# Shaping a nanobody against Elongin-B

Elongin-B is a ubiquitin-like protein that partners with Elongin-C in several ubiquitin ligase complexes. The site considered here comprises a β-strand, the side of a neighboring helix and nearby loops.

Target sequence: MDVFLMIRRHKTTIFTDAKESTTVYELKRIVEGILKRPPEDQRLYKDDQLLEDSKTLGDCGFTSLTARPQAPATVGLAFRVNDEMFEQLHIEAFSSPPELPDVMKPQDSGSTANEQAVQ

Starting nanobody: EVQLVESGGGVVQPGGSLRLSCAASGFTVGDYKMSWVRQAPGKGPEWVSWIKAKSGDTFYADSVKGRFTISRDNSKNTLYLQMNSLRPEDTALYYCARDYSSDDGRRVFYSSQGTLVTVSS

Numbering is sequential along each chain and follows no antibody scheme. At the start, binder residues 106 to 112 run along the target's K11 to D17, pairing through backbone hydrogen bonds. All structures and binding outcomes here are computed, and none has been checked by experiment.

Each step makes replacements in the incumbent, the best binder design so far. They carry forward only if the variant beats it.

## Step 1: Positions 105 and 107

Q: The binder's G105 grazes target D17, while R107 hydrogen-bonds to target T16 and rests against I30 and I34. What follows from G to N at position 105 and R to M at 107?

A: The variant is about as likely to bind, by the model, so the incumbent stays. N105 still grazes target D17, and M107 lies against target T16. The pose shifts, with contacts gained and lost elsewhere that may offset each other.

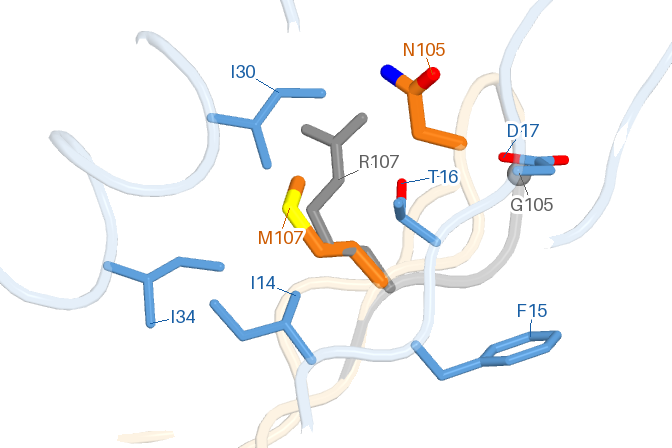
R to M at 107 and G to N at 105, with old side chains gray, new ones orange and target residues, including T16, D17 and I34, blue. The close-ups each come from a single predicted structure, whose polar contacts are dashed; some don't hold up in repeat predictions, and the text doesn't count them.

## Step 2: Positions 108 and 109

Q: What about V to L at position 108 and F to Y at 109? V108 pairs its backbone with target F15, and F109 sits against target T12, I34 and L35.

A: By the model, this design is far more likely to bind, and it becomes the incumbent. L108 keeps the backbone bond and adds packing against target F15, while Y109 retains its predecessor's contacts. The longer leucine plausibly buries more of the aromatic ring, though either replacement could contribute.

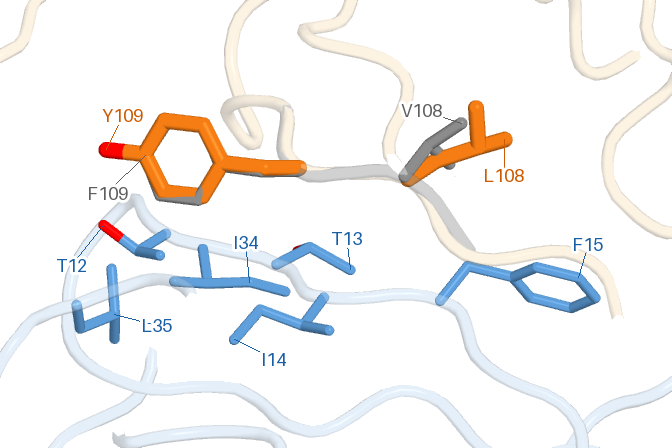
V to L at 108 and F to Y at 109, beside target T12, F15, I34 and L35.

## Step 3: Positions 32, 33, 106 and 108

Q: Binder Y32 and K33 have no lasting target contact, R106 now only brushes target F15 to D17, and L108 holds F15. How do Y to H at position 32, K to E at 33, R to S at 106 and L to Y at 108 fare?

A: The result is far less likely to bind, by the model. No reliable pose emerges, so contacts cannot explain the loss.

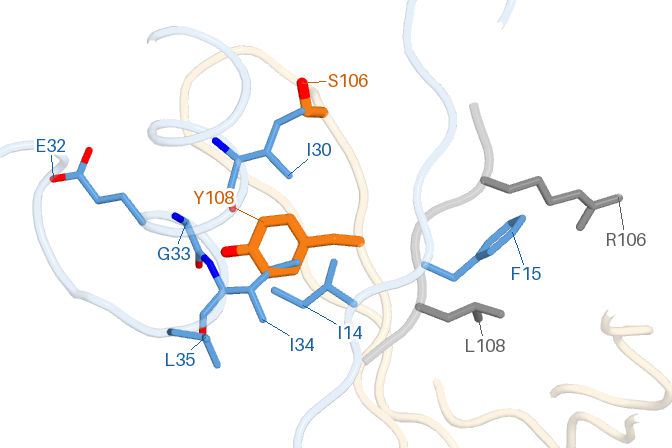
L to Y at 108 and R to S at 106, overlaid on the earlier pose near target F15 and I34.

## Step 4: Positions 100, 106, 107 and 108

Q: Y100 and R107 touch the target's helix, R106 skims its strand, and L108 covers its F15. What comes of Y to F at position 100, R to S at 106, R to G at 107 and L to R at 108?

A: Binding is much less likely, by the model, and the pose is uncertain. Removing the side chain at 107 while putting a charge beside target F15 may cost too much nonpolar packing.

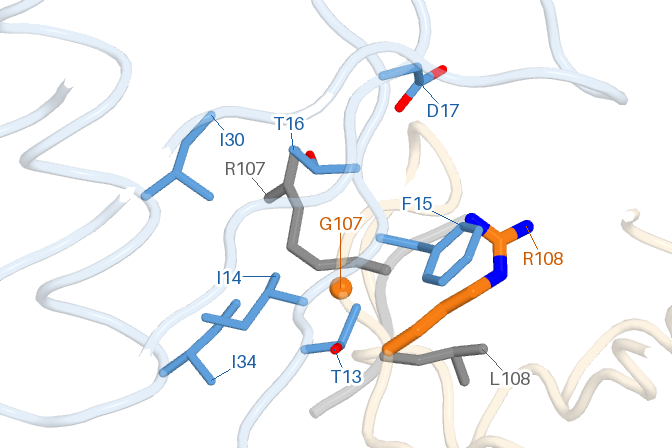
L to R at 108 and R to G at 107, with target F15, T16, I30 and I34.

## Step 5: Positions 52, 103, 105 and 106

Q: Binder K52 and D103 make no steady contact, while G105 and R106 lightly touch the target around D17. What happens with K to E at position 52, D to S at 103, G to R at 105 and R to M at 106?

A: The model finds this variant far more likely to bind, and all four replacements enter the incumbent. M106 nestles against target F4 and F15, and its backbone hydrogen-bonds with D17. E52 and S103 make no steady contact, and R105 only grazes target D17. Flexible, nonpolar methionine suits aromatic neighbors, making it the likeliest contributor, although it is not tested alone.

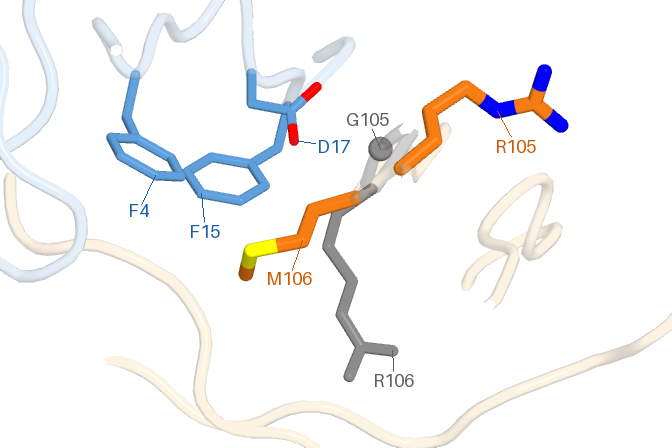
R to M at 106 and G to R at 105, near target F4, F15 and D17.

## Step 6: Positions 100, 105, 106 and 108

Q: Y100 touches target I34, R105 grazes D17, and M106 and L108 flank the target's F15. What of Y to F at position 100, R to G at 105, M to S at 106 and L to W at 108?

A: This combination is far less likely to bind, by the model. F100 and W108 keep the old contacts, but S106 holds only target F15, losing F4 and the bonds to D17. Serine may be too small and polar for this patch.

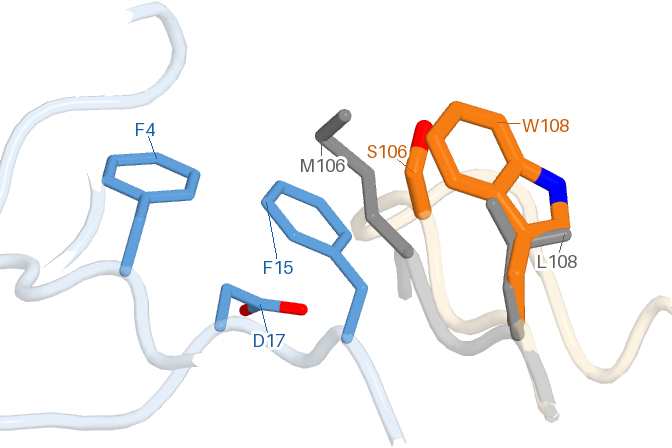
M to S at 106 and L to W at 108, with target F4, F15 and D17.

## Step 7: Positions 100 and 107

Q: Both Y100 and R107 lean on target I34, and R107 also bonds to T16. How does the design take Y to H at position 100 and R to F at 107?

A: It becomes much less likely to bind, by the model. H100 still meets target I34, and F107 contacts target I14, T16, I30 and I34. Arginine's hydrogen bond is gone, however, and M106 trades its backbone pairing with target D17 for a bond to T16. The ring may gain packing at the expense of strand alignment.

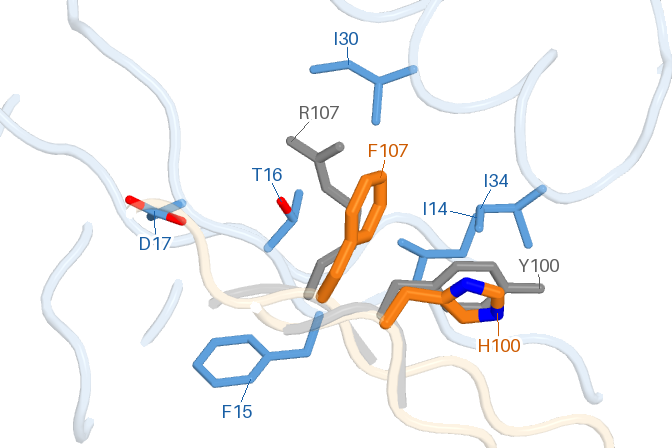
R to F at 107 and Y to H at 100, beside target I14, T16, I30 and I34.

## Step 8: Positions 100, 106, 109 and 110

Q: Y100 and Y109 contact the target's helix, while M106 and Y110 pair with its strand. What follows Y to P at position 100, M to L at 106, Y to Q at 109 and Y to F at 110?

A: By the model, binding is far less likely, with no dependable pose. Losing two aromatic rings beside target I34 is one plausible cause.

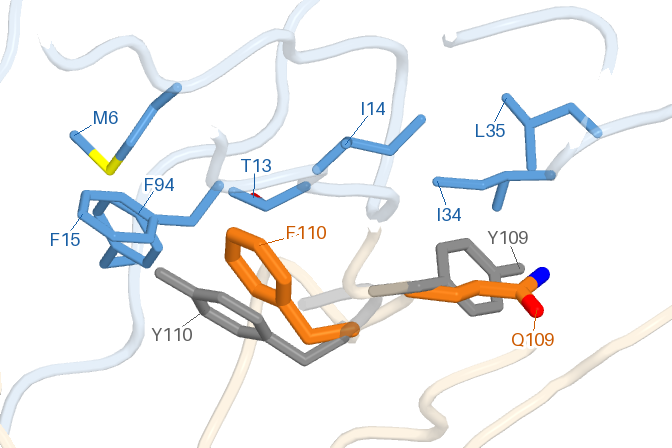
Y to F at 110 and Y to Q at 109, overlaid on the earlier pose near target T13, I34 and L35.

## Step 9: Positions 108 and 109

Q: L108 pairs with target F15, and Y109 touches target T12, I34 and L35. What do L to F at position 108 and Y to P at 109 do?

A: They leave the design far less likely to bind, by the model, and its placement unresolved. Proline lacks a backbone NH and fits poorly in strands, so it may distort the pairing.

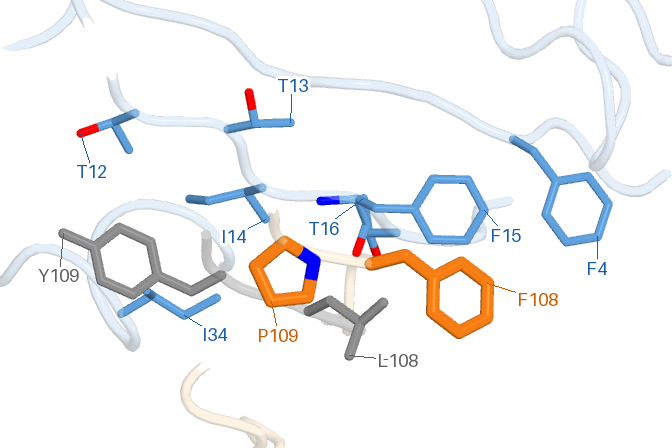
L to F at 108 and Y to P at 109, overlaid on the earlier pose near target T12, F15 and I34.

## Step 10: Positions 105 and 108

Q: R105 skims target D17, and L108 rests on target F15. What about R to K at position 105 and L to G at 108?

A: The model rates binding much less likely and settles on no pose. Lysine preserves the charge, so suspicion falls on glycine, which removes a nonpolar side chain and loosens the backbone.

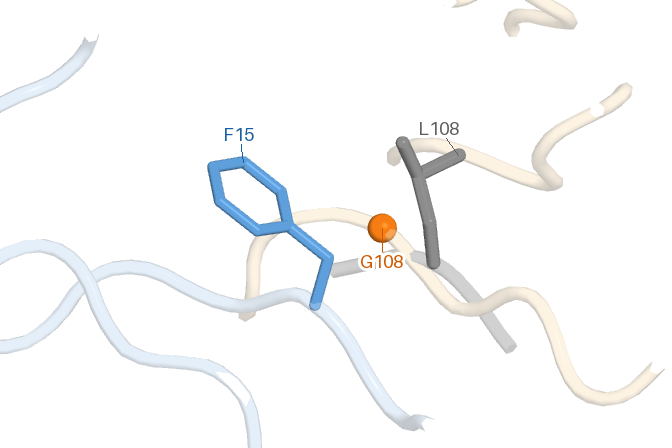
L to G at 108, beside target F15.

## Step 11: Positions 100 and 110

Q: Y100 meets target I34, while Y110 both pairs with and lies against target T13. How do Y to I at position 100 and Y to K at 110 fare?

A: This variant is far less likely to bind, by the model. Either ring may supply important packing, but there is no trustworthy pose to check.

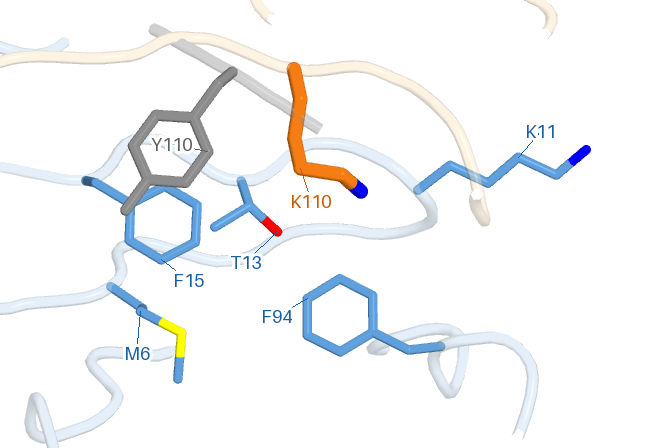
Y to K at 110, with target M6, K11, T13, F15 and F94.

## Step 12: Positions 105 to 108

Q: This binder stretch follows target F15 to D17 and reaches F4, I30 and I34. What comes of R to G at position 105, M to S at 106, R to F at 107 and L to Y at 108?

A: Binding becomes far less likely, by the model, with no clear pose. Serine may again give up target F4, though the other replacements could matter too.

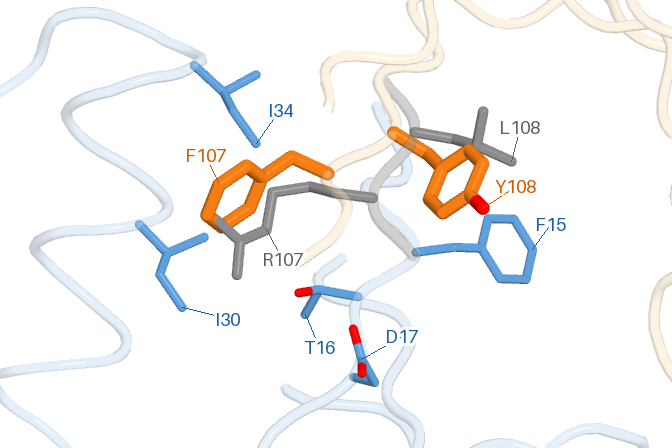
R to F at 107 and L to Y at 108, near target F15, T16 and I34.

## Step 13: Positions 106 and 107

Q: M106 covers target F4 and F15, and R107 bridges target T16, I30 and I34. What happens with M to Y at position 106 and R to V at 107?

A: The design is less likely to bind, by the model. Y106 keeps both aromatic contacts and bonds through its backbone to target T16 and D17, but V107 reaches only target I34. The preserved packing may explain why this loss is milder than the others.

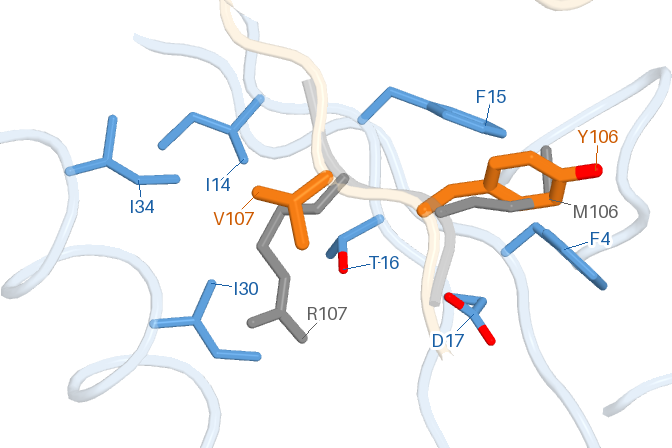
M to Y at 106 and R to V at 107, with target F4, F15, T16 and I34.

## Step 14: Positions 32, 105, 106 and 107

Q: Binder Y32 lacks a steady contact, R105 grazes target D17, and M106 and R107 reach target F4 and I30, respectively. What of Y to H at position 32, R to G at 105, M to S at 106 and R to G at 107?

A: By the model, the variant is much less likely to bind, and its pose is undetermined. A glycine-serine-glycine stretch probably offers too much flexibility and too little surface.

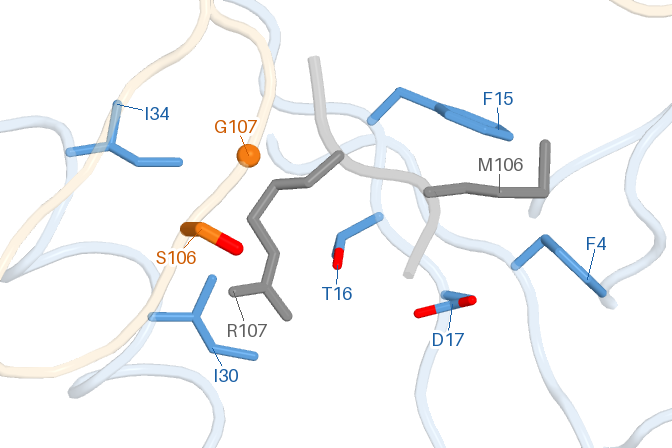
M to S at 106 and R to G at 107, overlaid on the earlier pose near target F4, F15 and T16.

## Step 15: Positions 107 and 109

Q: R107 and Y109 each span the target's strand and helix, sharing its I34. What follows R to Y at position 107 and Y to S at 109?

A: The pair makes binding far less likely, by the model, and yields no reliable pose. Serine may leave the target's nonpolar I34 and L35 poorly covered.

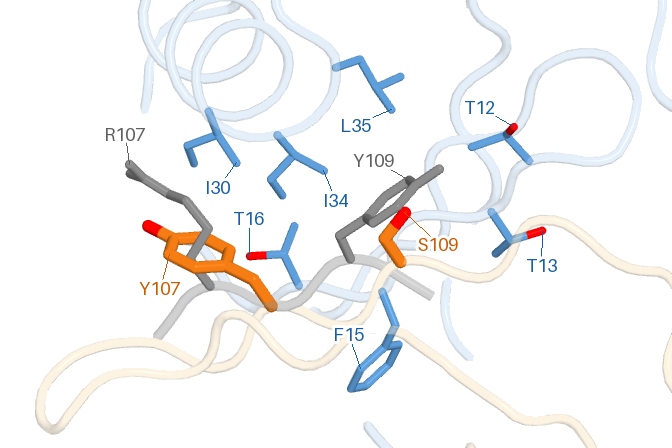
R to Y at 107 and Y to S at 109, beside target T12, T16, I34 and L35.

## Step 16: Positions 100 and 108

Q: With Y100 against target I34 and L108 against target F15, what do Y to V at position 100 and L to F at 108 bring?

A: The design is far less likely to bind, by the model. V100 loses target I34, while F108 keeps F15. Nearby, M106 loses target F4 and a hydrogen bond to D17, although R105 gains a salt bridge with that aspartate. Valine seems too short, and the bulkier F108 may displace M106.

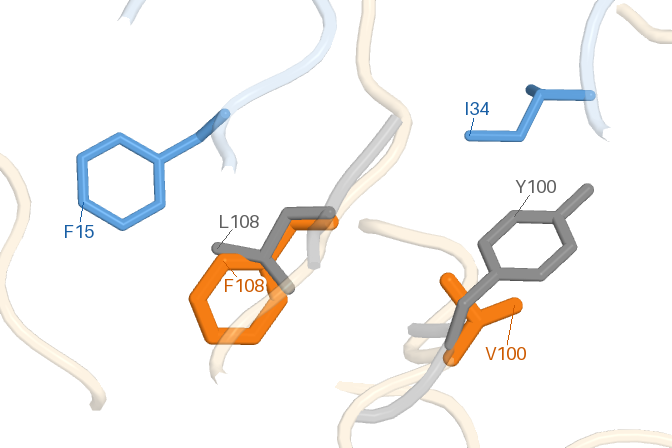
L to F at 108 and Y to V at 100, with target F15 and I34.

## Step 17: Positions 100, 105, 107 and 108

Q: Y100 and R107 share target I34, R105 brushes target D17, and L108 holds target F15. What about Y to Q at position 100, R to Q at 105, R to K at 107 and L to I at 108?

A: The model makes binding much less likely and cannot place the nanobody with confidence. Lysine and isoleucine preserve chemistry but alter shape, and their effects cannot be separated from those of the glutamines.

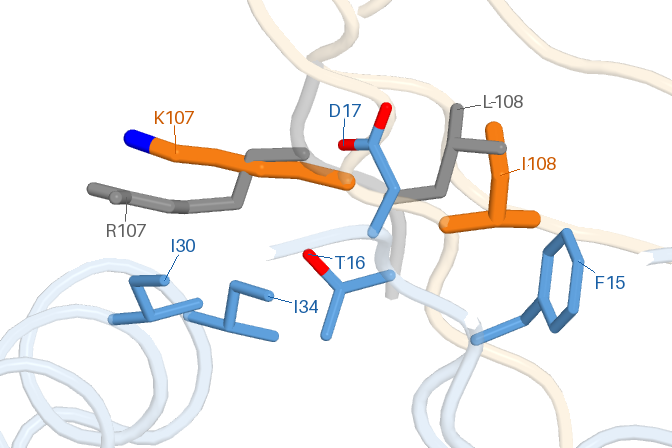
R to K at 107 and L to I at 108, near target F15, T16, I30 and I34.

## Step 18: Positions 100 and 110

Q: Y100 rests on target I34, and Y110 pairs with target T13. How do Y to V at position 100 and Y to P at 110 fare?

A: This variant is far less likely to bind, by the model, and has no settled pose. Proline cannot donate a backbone hydrogen bond and probably interrupts the pairing, while valine may again fall short of the helix.

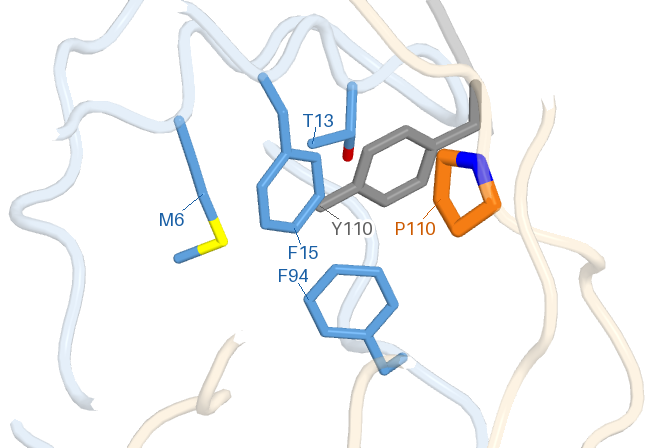
Y to P at 110, beside target M6, T13, F15 and F94.

## What Elongin-B wants from a binder

The best design comes from step 5 and is far more likely to bind than the start, by the model. It carries L108 and Y109 from step 2, plus E52, S103, R105 and M106.

Final nanobody: EVQLVESGGGVVQPGGSLRLSCAASGFTVGDYKMSWVRQAPGKGPEWVSWIEAKSGDTFYADSVKGRFTISRDNSKNTLYLQMNSLRPEDTALYYCARDYSSSDRMRLYYSSQGTLVTVSS

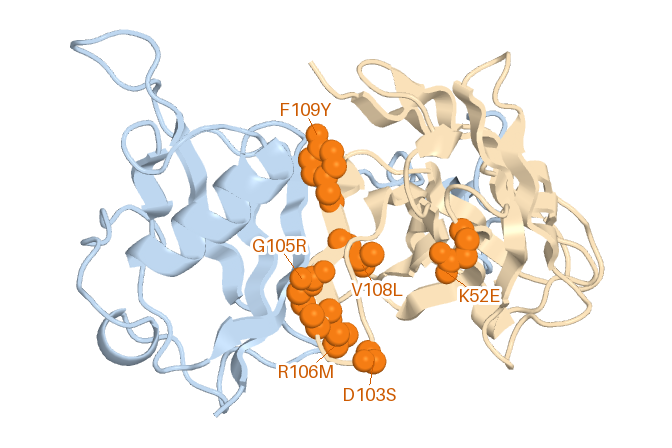
The final complex, with the target pale blue, the binder pale orange and side chains that differ from the start as orange spheres.

The predictions favor a binder that extends the target's sheet, pairing binder positions 106, 108, 110 and 112 with target D17, F15, T13 and K11. Along that strand, they favor flexible nonpolar side chains at the aromatic patch: methionine at 106 against target F4 and F15, and leucine at 108 against F15.

Toward the helix, the preferred design has tyrosines at 100 and 109 covering target I34, and a long side chain at 107. Arginine there reaches the helix and bonds to target T16, though an early methionine variant does about as well. Binder Y110 covers target T13, while Y95 and S112 meet target F94.

The predictions disfavor variants with proline or glycine within the paired strand, serine at 106, aromatic rings at 108, or small or polar substitutes for the ring at 109. Because every replacement comes with others, these are patterns across combinations, and the effect of each alone remains an inference.